# Reading a nanobody interface on DNA damage-inducible protein I, one mutation at a time

A single phenylalanine gives this site its character: a broad aromatic side chain on a target helix, in a neighborhood rich in charged and polar residues. The target is DNA damage-inducible protein I from Budviciaceae, and the binder is a nanobody. No laboratory measurements were used: the structures and the binding effects are computed predictions.

Target sequence: MRVEITIDKRNQKQLPSDGLAVVENELQERLSKKYPGTGIRVRFSSATSISVTGGSKDQSAAVNKIVEQMFEESEEWMSN

Starting nanobody sequence: EVQLVESGGGLVQPGGSLRLSCAASDYTDSFLNVGWYRQAPGKGREFVAAILFLGVTRYADSVKGRFTISRDNSKNTVYLQMNSLRAEDTAVYYCAAKRLTPGSPYYWGQGTQVTVSS

Modelled complex:
Amino acid sequence: MRVEITIDKRNQKQLPSDGLAVVENELQERLSKKYPGTGIRVRFSSATSISVTGGSKDQSAAVNKIVEQMFEESEEWMSN
Amino acid sequence: EVQLVESGGGLVQPGGSLRLSCAASDYTDSFLNVGWYRQAPGKGREFVAAILFLGVTRYADSVKGRFTISRDNSKNTVYLQMNSLRAEDTAVYYCAAKRLTPGSPYYWGQGTQVTVSS
């Protein structure tokens, strides 16, 4: 299973230093128990999106929910 | 500071449709969430719908299947398509948003009146 998150480059100012790595590390931590070995990529682009490939429909839905919840909890892990 | 401007309210008959717009002074996909809330006379403000940072949508049970939230990144605008309107949908509709930055407050528009009356 692979997860790619693109973040609109206009958001770079709102993210901490190394913000892409911070997002990638947090997602890796949240997925490590249930979906070990999931490839994760986070990059800037012209639009914000998520793409989940190589999983079942139910797995993709679960990952989307985990990522959404991760961003709703950003005060817990996106310091600085 | 974020400015949110609602438009598209008005008077409509039961069963009719309206489309509300929420234009942001900056950009809508930079917000953790953008949502619609409504307040009827003598009642508290209630959640209607939201679109989250990565595009997931959420709806109050009372509007599911009738209302659709969407966004247009090219126009920095979030829309609420309201179909099959009922008298109980009558309210002032507010757009609200929270930035991605941790600790961001909610920013609120001034509201747009929706009146569903025969």

Residues are numbered sequentially along each chain. The phenylalanine is target Phe71. Near it on the helices lie target Glu68, Glu72 and Glu75, with Arg10, Asn11 and Gln14; strand residues Ile5, Ile7 and Ile50 add nonpolar surface. In the starting model, binder Leu32, Phe53, Leu54 and Leu100 lie against Phe71. Around them, binder Asp29 pairs with target Arg10, Arg58 with Glu68, and Lys98 with Glu75.

Each trial changes the current parent, the best design so far. Try to answer each question before reading on.

## Arginine 99 to aspartate

Arg99 sits in the binder's CDR3 loop, where it only grazes target Gln14. The mutation reverses its charge. Is the arginine 99 to aspartate variant predicted to bind the target worse?

No, about equally, so the parent is unchanged. In the model, Asp99 rests against Gln14, and binder Asn73 and Asn76 gain hydrogen bonds to target Arg10, the first through its backbone. Gln14 is neutral, so a charge reversal beside it may matter little here; the added hydrogen bonds bring no predicted gain.

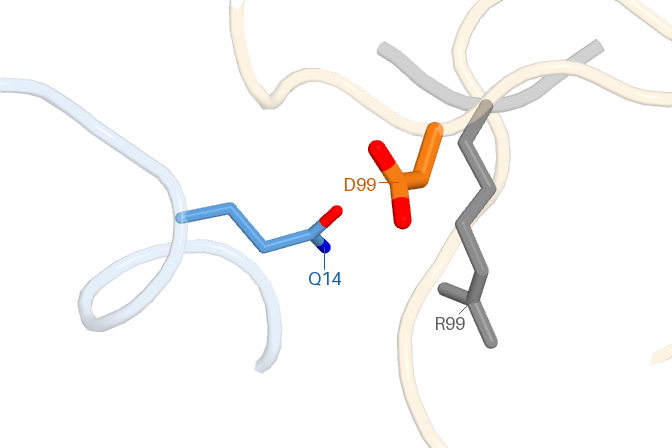
Arginine 99 to aspartate beside target Gln14, with the old side chain gray, the new one orange and the target's residues blue. Dashes in these pictures mark polar contacts in a single prediction; the text follows the consensus of the predictions, so the two can differ.

## Serine 30 to threonine, asparagine 33 to arginine, threonine 101 to arginine

In CDR1, Ser30 only skims target Asn11 and Gln14, and Asn33 has no lasting contact. In CDR3, Thr101 hydrogen-bonds to Gln14. I'd be much obliged if you could tell me whether changing all three together improves the computed affinity.

Yes, predicted affinity improves, and all three mutations enter the parent. Thr30 now touches target Arg10 and Asn11, Arg33 forms a salt bridge with Glu72, and Arg101 lies along Gln14 in place of the hydrogen bond. The new pairing of opposite charges is a plausible contributor, but the trial cannot divide the credit among the three.

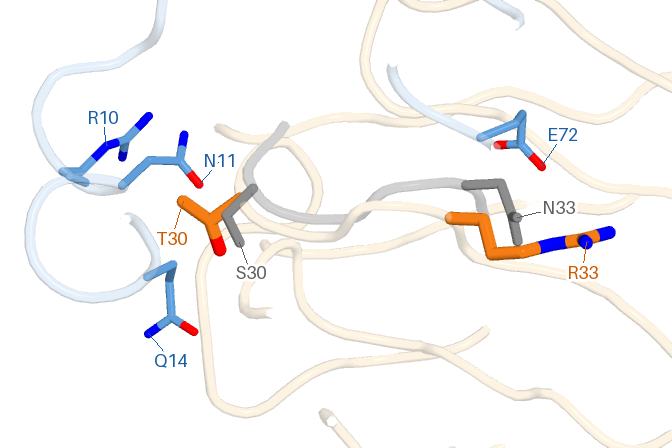
Serine 30 to threonine and asparagine 33 to arginine, with target Arg10, Asn11, Gln14 and Glu72.

## Phenylalanine 53 to leucine

Phe53, in CDR2, lies against target Asn11, Thr48 and Phe71. Leucine is also nonpolar, but smaller and not aromatic. Does phenylalanine 53 to leucine improve predicted binding, or is it a liability?

It improves predicted binding, and Leu53 is carried forward. The new side chain keeps Thr48 and Phe71 but gives up Asn11. Nearby, binder Leu54 reaches Thr48 and Ser49, while Thr30 exchanges its side-chain contact with Asn11 for a backbone hydrogen bond to it. Perhaps the smaller residue still covers Phe71 while leaving its neighbors room to settle.

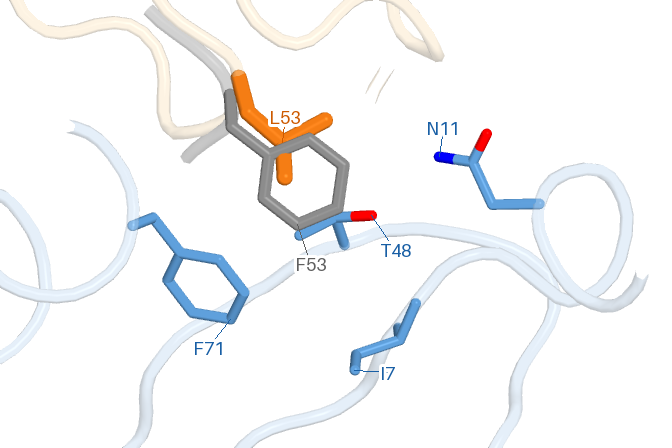
Phenylalanine 53 to leucine, with target Ile7, Asn11, Thr48 and Phe71.

## Arginine 58 to glutamate

In the current parent, Arg58 at the edge of CDR2 makes its salt bridge with target Glu72 rather than Glu68. The mutation swaps a positive side chain for a negative one. So if I introduce arginine 58 to glutamate, does predicted binding go down?

Yes, it is expected to drop, and Arg58 stays. Glu58 sits close to Glu72, so two negative charges now face each other where an attraction used to be. That reversal is the likely reason.

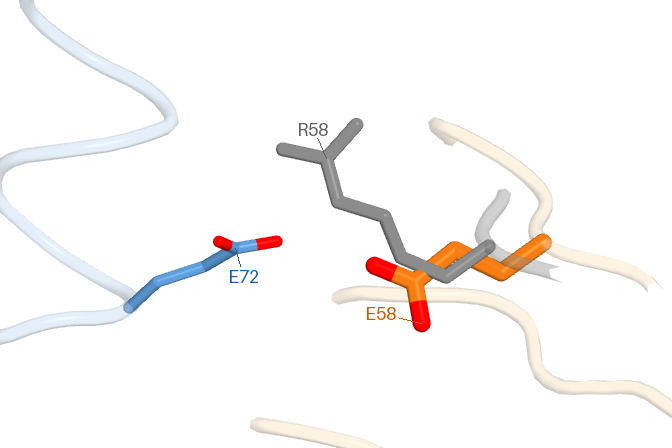
Arginine 58 to glutamate beside target Glu72.

## Arginine 99 to asparagine

Back in CDR3, Arg99 now rests against target Gln14. Asparagine is shorter and uncharged, but can still hydrogen-bond. Is the arginine 99 to asparagine variant predicted to bind the target worse?

Yes, worse, and the parent keeps arginine. Yet Asn99 still touches Gln14 and even adds a hydrogen bond to it. The listed contacts do not explain the loss; they show only that one more hydrogen bond does not guarantee a better prediction.

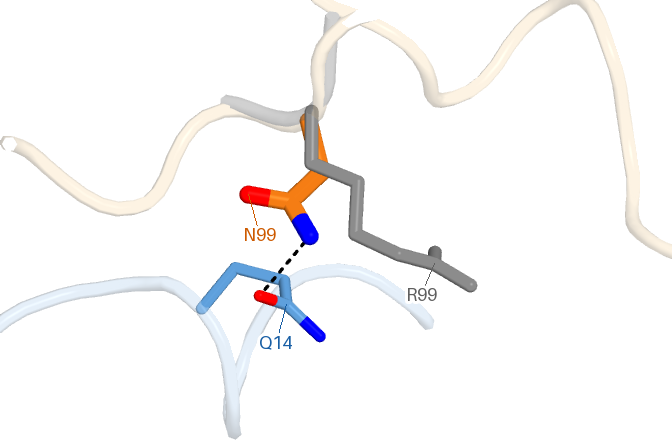
Arginine 99 to asparagine beside target Gln14.

## Arginine 101 to serine

Arg101, which arrived with two other mutations, lies along target Gln14. Serine is much shorter and carries no charge. I'd be much obliged if you could tell me whether arginine 101 to serine improves the modelled affinity.

No, predicted affinity drops, and Arg101 remains. Ser101 still meets Gln14, and binder Pro102 picks up target Pro16 and Ser79, but Thr30 loses its backbone hydrogen bond to Asn11. A likely factor is size: serine has less side chain to lay across Gln14.

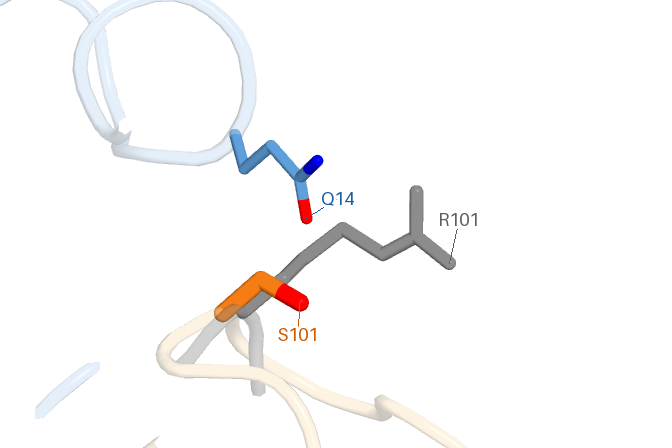
Arginine 101 to serine beside target Gln14.

## Arginine 99 to aspartate, in the current parent

This mutation was neutral in the starting design, but its surroundings have changed: the parent now carries Thr30, Arg33, Leu53 and Arg101. Arg99 touches target Gln14. Does arginine 99 to aspartate improve predicted binding now, or is it a liability?

It's a liability, with a large predicted loss, so arginine stays. Asp99 keeps the contact with Gln14, and Pro102 gains Ser79. Elsewhere, Thr30 loses its backbone hydrogen bond to Asn11 and Leu54 loses Ile50. The weaker nonpolar contact at Leu54 may contribute, though the model does not show how residue 99 causes it. The same mutation can evidently be judged differently in a different parent.

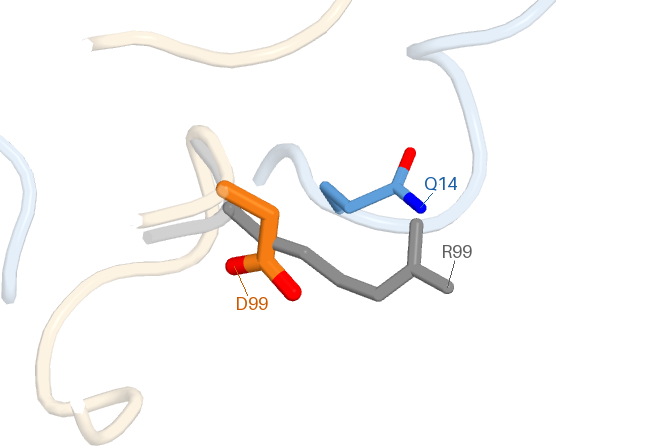
Arginine 99 to aspartate in the later parent, beside target Gln14.

## Arginine 99 to lysine

Lysine keeps the positive charge of Arg99, whose contact is with target Gln14. So if I introduce arginine 99 to lysine, does predicted binding go down?

Yes, it drops a long way in the prediction, and the parent is unchanged. Lys99 still touches Gln14, but Leu54 loses both Ile50 and Val67. Positive charge alone is therefore not enough at position 99. The lost nonpolar contacts fit the poorer result, although their link to the lysine remains unclear.

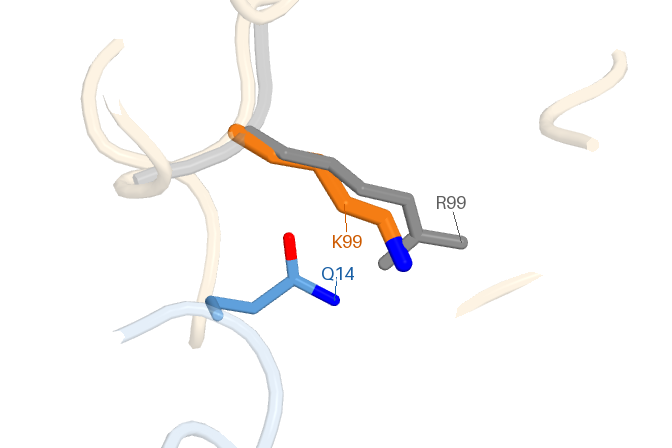
Arginine 99 to lysine beside target Gln14.

## Leucine 54 to phenylalanine

Leu54, in CDR2, lies against target Thr48, Ser49, Ile50, Val67, Glu68 and Phe71. The mutation replaces it with a larger, aromatic side chain. Is the leucine 54 to phenylalanine variant predicted to bind the target worse?

No, better, and Phe54 joins the parent. It reaches target Ile5 while keeping Thr48, Ser49, Ile50, Val67 and Phe71; only Glu68 drops away. Binder Leu100 also adds contact with Phe71, and the backbones of Arg101 and target Gln14 hydrogen-bond. The larger nonpolar ring probably covers more of this greasy patch.

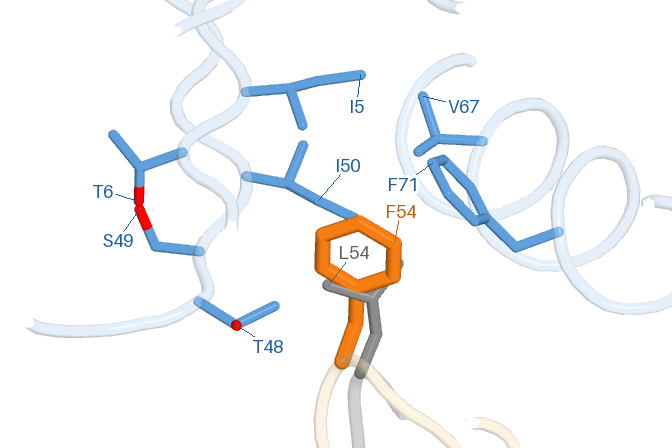
Leucine 54 to phenylalanine, with target Ile5, Thr6, Thr48, Ser49, Ile50, Val67 and Phe71.

## Aspartate 29 to tryptophan

Asp29, in CDR1, has mixed company: a salt bridge with target Arg10, and the like charge of target Asp8 close by. I'd be much obliged if you could tell me whether aspartate 29 to tryptophan improves the predicted affinity.

No, predicted affinity drops sharply, and Asp29 stays. Despite its size, Trp29 makes only glancing contact with Arg10 and Asn11. Losing the opposite-charge pair with Arg10 probably costs more than is gained by removing the negative charge near Asp8.

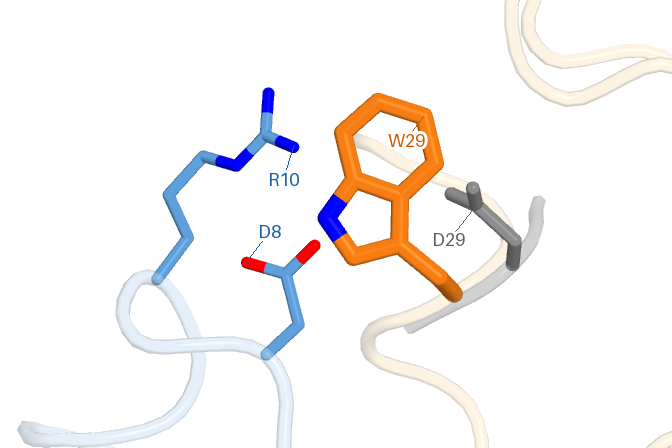
Aspartate 29 to tryptophan, with target Asp8 and Arg10.

## Leucine 100 to glycine

Leu100, in CDR3, rests against target Asn11, Leu15 and Phe71. Glycine removes the side chain altogether. Does leucine 100 to glycine improve predicted binding, or is it a liability?

It's a liability, with a large predicted loss; leucine is retained. The model gives no trustworthy placement for the variant, so its new contacts cannot be read. The likeliest reason is the missing nonpolar side chain, which leaves nothing at this position to cover Leu15 and Phe71.

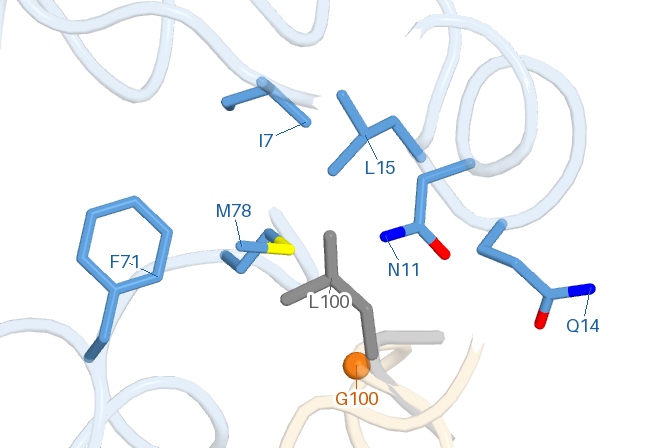
Leucine 100 to glycine, with the variant laid onto the earlier design's pose, near target Ile7, Asn11, Gln14, Leu15, Phe71 and Met78.

## Proline 102 to tyrosine

Pro102 lies against target Met78 and Ser79, near the target's end. Tyrosine is larger and aromatic. So if I introduce proline 102 to tyrosine, does predicted binding go down?

Yes, it is predicted to drop, and proline stays. Tyr102 keeps both contacts and adds Glu75, but the backbone hydrogen bond between Arg101 and Gln14 disappears. The larger side chain may disturb the neighboring loop, which would offset its extra contact.

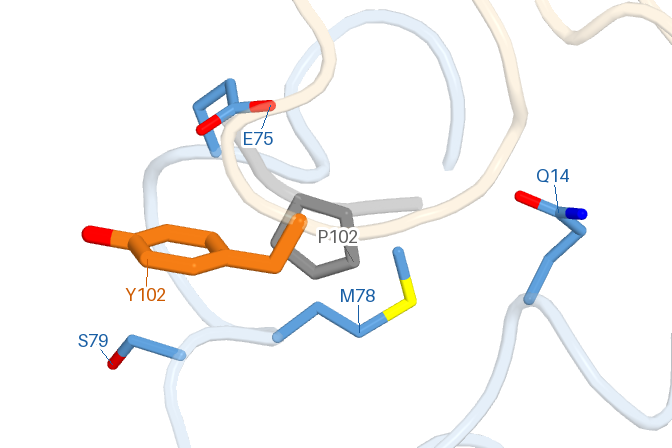
Proline 102 to tyrosine, with target Gln14, Glu75, Met78 and Ser79.

## Arginine 58 to tyrosine

Arg58 still holds its salt bridge with target Glu72. Tyrosine offers an aromatic ring and a polar group, but no positive charge. Is the arginine 58 to tyrosine variant predicted to bind the target worse?

Yes, worse, so the parent keeps Arg58. Tyr58 finds no lasting contact with the target, and the backbone bond between Arg101 and Gln14 is lost as well. As with glutamate here, the salt bridge has gone, and its absence is the simplest explanation.

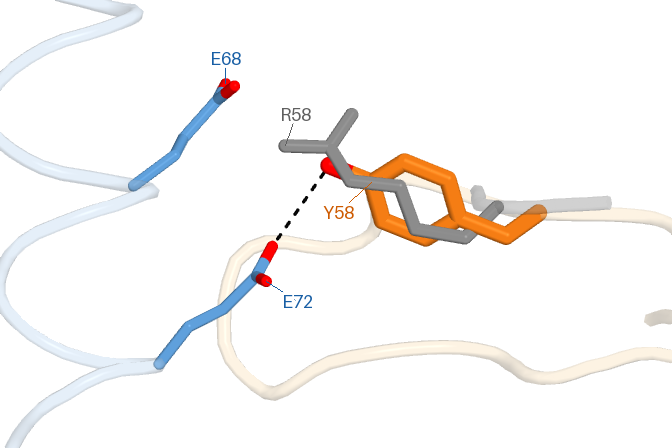
Arginine 58 to tyrosine, with target Glu68 and Glu72.

## Leucine 32 to glycine

Leu32, in CDR1, has one target contact: Phe71. I'd be much obliged if you could tell me whether leucine 32 to glycine improves the computed affinity.

No, predicted affinity falls steeply, and Leu32 stays. Gly32 touches nothing steadily. Leu100 also loses Asn11 and Phe71, and Thr30 loses its backbone hydrogen bond to Asn11. The result fits a loss of nonpolar cover over Phe71, from Leu32 directly and from Leu100 alongside it.

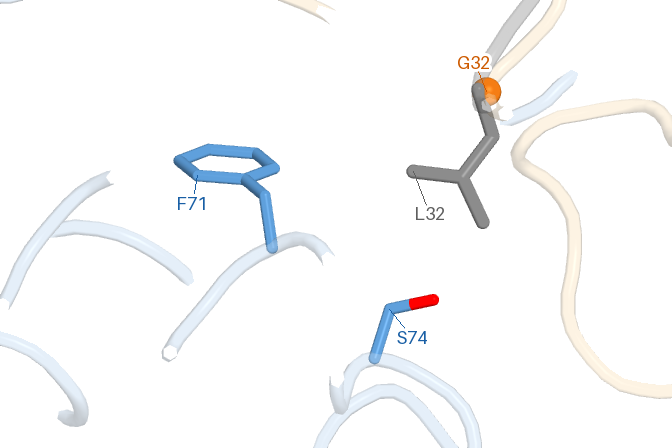
Leucine 32 to glycine, with target Phe71 and Ser74.

## Leucine 53 to arginine, proline 102 to asparagine, serine 104 to alanine

Leu53 lies against target Thr48 and Phe71, Pro102 meets Met78 and Ser79, and Ser104 just brushes Glu75. Does making these three mutations together improve predicted binding, or is it a liability?

It's a liability, and a large one in the prediction; none is carried forward. The modelled placement is too uncertain to give reliable new contacts. Replacing nonpolar Leu53 with a charged residue beside Phe71 is a plausible problem, but the three changes cannot be separated.

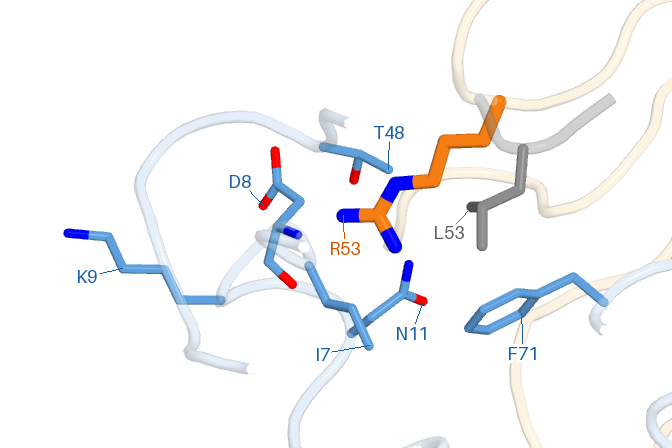
Leucine 53 to arginine, with the variant laid onto the earlier design's pose, near target Ile7, Asp8, Lys9, Asn11, Thr48 and Phe71.

## Leucine 100 to phenylalanine

Leu100 touches target Asn11, Leu15 and Phe71. Phenylalanine stays nonpolar but takes more room. So if I introduce leucine 100 to phenylalanine, does predicted binding go down?

Yes, it drops substantially in the prediction, and Leu100 remains. Phe100 keeps the old contacts and adds Ile7. Thr30 and Asp29 move onto Asn11, but Tyr27 loses Arg10 and Asp29 loses its salt bridge with Arg10. The larger ring may fit only at the expense of that charged pair.

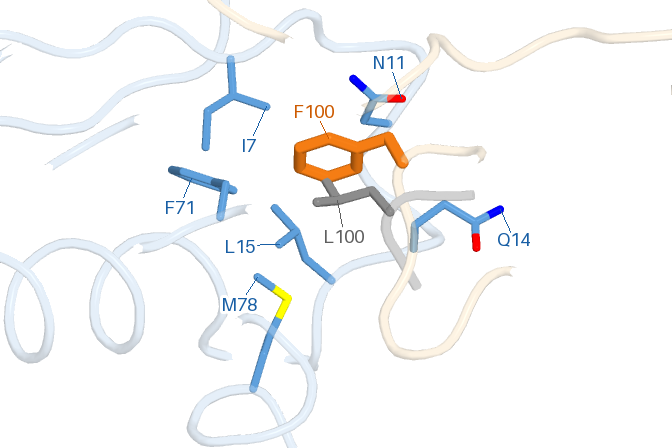
Leucine 100 to phenylalanine, with target Ile7, Asn11, Gln14, Leu15, Phe71 and Met78.

## Tyrosine 27 to tryptophan, leucine 53 to isoleucine, glycine 103 to asparagine

Tyr27 rests against target Arg10, Leu53 against Thr48 and Phe71, and Gly103 makes a backbone hydrogen bond to Glu75. Is the variant with all three mutations predicted to bind the target worse?

Yes, far worse, and the parent is unchanged. Trp27 and Ile53 keep their predecessors' contacts. Asn103 loses the bond to Glu75 and only brushes Met78 and Ser79. Lys98 also loses side-chain contact with Glu75, Leu100 loses Leu15, and the backbone bond from Arg101 to Gln14 goes. Pro102's new contact with Pro16 does not compensate. Weakened contact around Glu75 may matter, but no single mutation can be blamed.

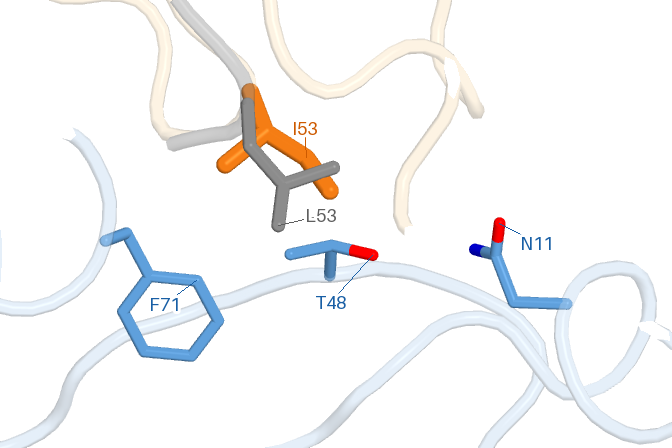
Leucine 53 to isoleucine, with target Asn11, Thr48 and Phe71.

## Valine 56 to leucine

Val56, in CDR2, lies against target Glu68. Leucine is slightly larger and equally nonpolar. I'd be much obliged if you could tell me whether valine 56 to leucine improves the predicted affinity.

No, predicted affinity is steady, so valine stays. Leu56 keeps the contact and adds a backbone hydrogen bond to Glu68, which Phe54 now touches too. More nonpolar surface against a charged residue probably brings little benefit.

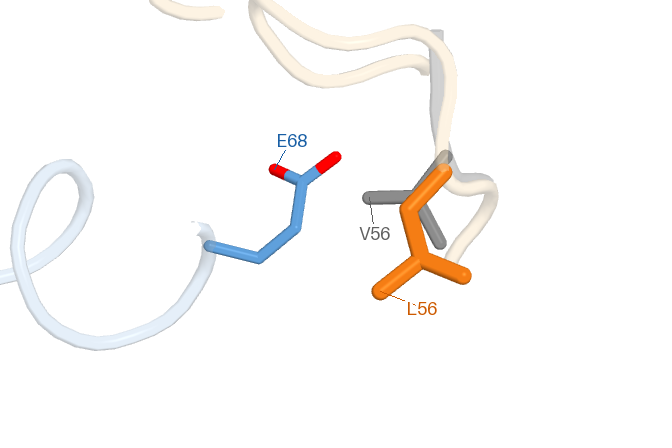
Valine 56 to leucine beside target Glu68.

## Valine 56 to glycine

The same Val56 can instead lose its side chain, and with it the contact against target Glu68. Does valine 56 to glycine improve predicted binding, or is it a liability?

It improves predicted binding, and Gly56 enters the parent. Its backbone hydrogen-bonds to Glu68, and Arg33 regains a salt bridge with Glu72, while the backbone bond between Arg101 and Gln14 is lost. Leu56 made the same kind of backbone bond without a gain, so that bond alone is not a sufficient explanation. The restored charge pair may help, and a nonpolar side chain beside Glu68 seems dispensable.

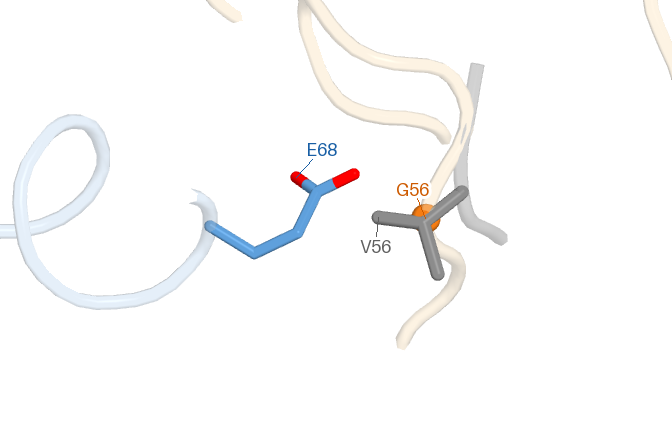
Valine 56 to glycine beside target Glu68.

## The final design

The last parent is the best design overall, predicted to bind far better than the start. It carries Thr30, Arg33, Leu53, Phe54, Gly56 and Arg101.

Final nanobody sequence: EVQLVESGGGLVQPGGSLRLSCAASDYTDTFLRVGWYRQAPGKGREFVAAILLFGGTRYADSVKGRFTISRDNSKNTVYLQMNSLRAEDTAVYYCAAKRLRPGSPYYWGQGTQVTVSS

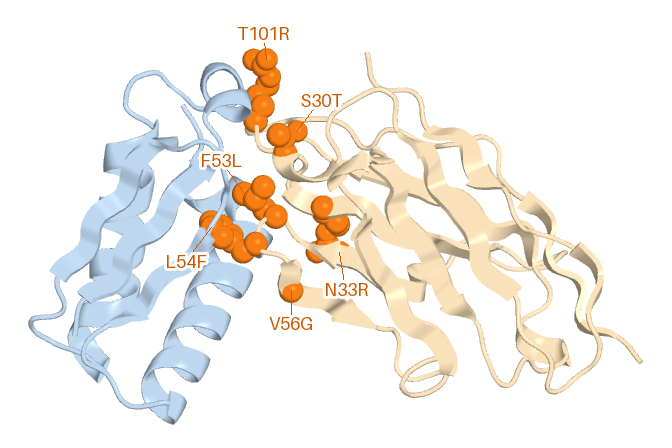
The whole final complex, with the target pale blue, the binder pale orange and the side chains that differ from the start shown as orange spheres.

## What this target wants from a binder

The predictions favor a nonpolar center over target Phe71. Leucine suits binder positions 32 and 100: glycine fares badly at both, and phenylalanine at 100 is also too costly. Leucine is the best residue tried at 53, though arginine and isoleucine were tested there only in combinations. Position 54 favors phenylalanine, which spans Ile5, Ile50, Val67 and Phe71. Size must therefore suit the position.

Around that center, charges should be complementary. Asp29 answers target Arg10, and Arg58 answers Glu72; replacements that lose either pairing are predicted to weaken binding. Arg33 offers Glu72 a second positive partner, though it arrived with other mutations. Lys98 pairs with Glu75 but was never varied.

Along Gln14, arginine is favored at 101 over serine. It is also the safest choice at 99, although aspartate was neutral there in the starting design and the contacts do not fully explain the preference. Near the target's end, proline at 102 is favored over tyrosine, while Gly103 supplies a backbone hydrogen bond to Glu75 whose value was not isolated. Beside Glu68, glycine at 56 is preferred to valine or leucine.

What the predictions advise against is stripping nonpolar cover from Phe71, placing negative charge beside Glu72, or giving up the partner of Arg10 for bulk. An added contact or hydrogen bond is not enough by itself: the rest of the interface has to hold together around it.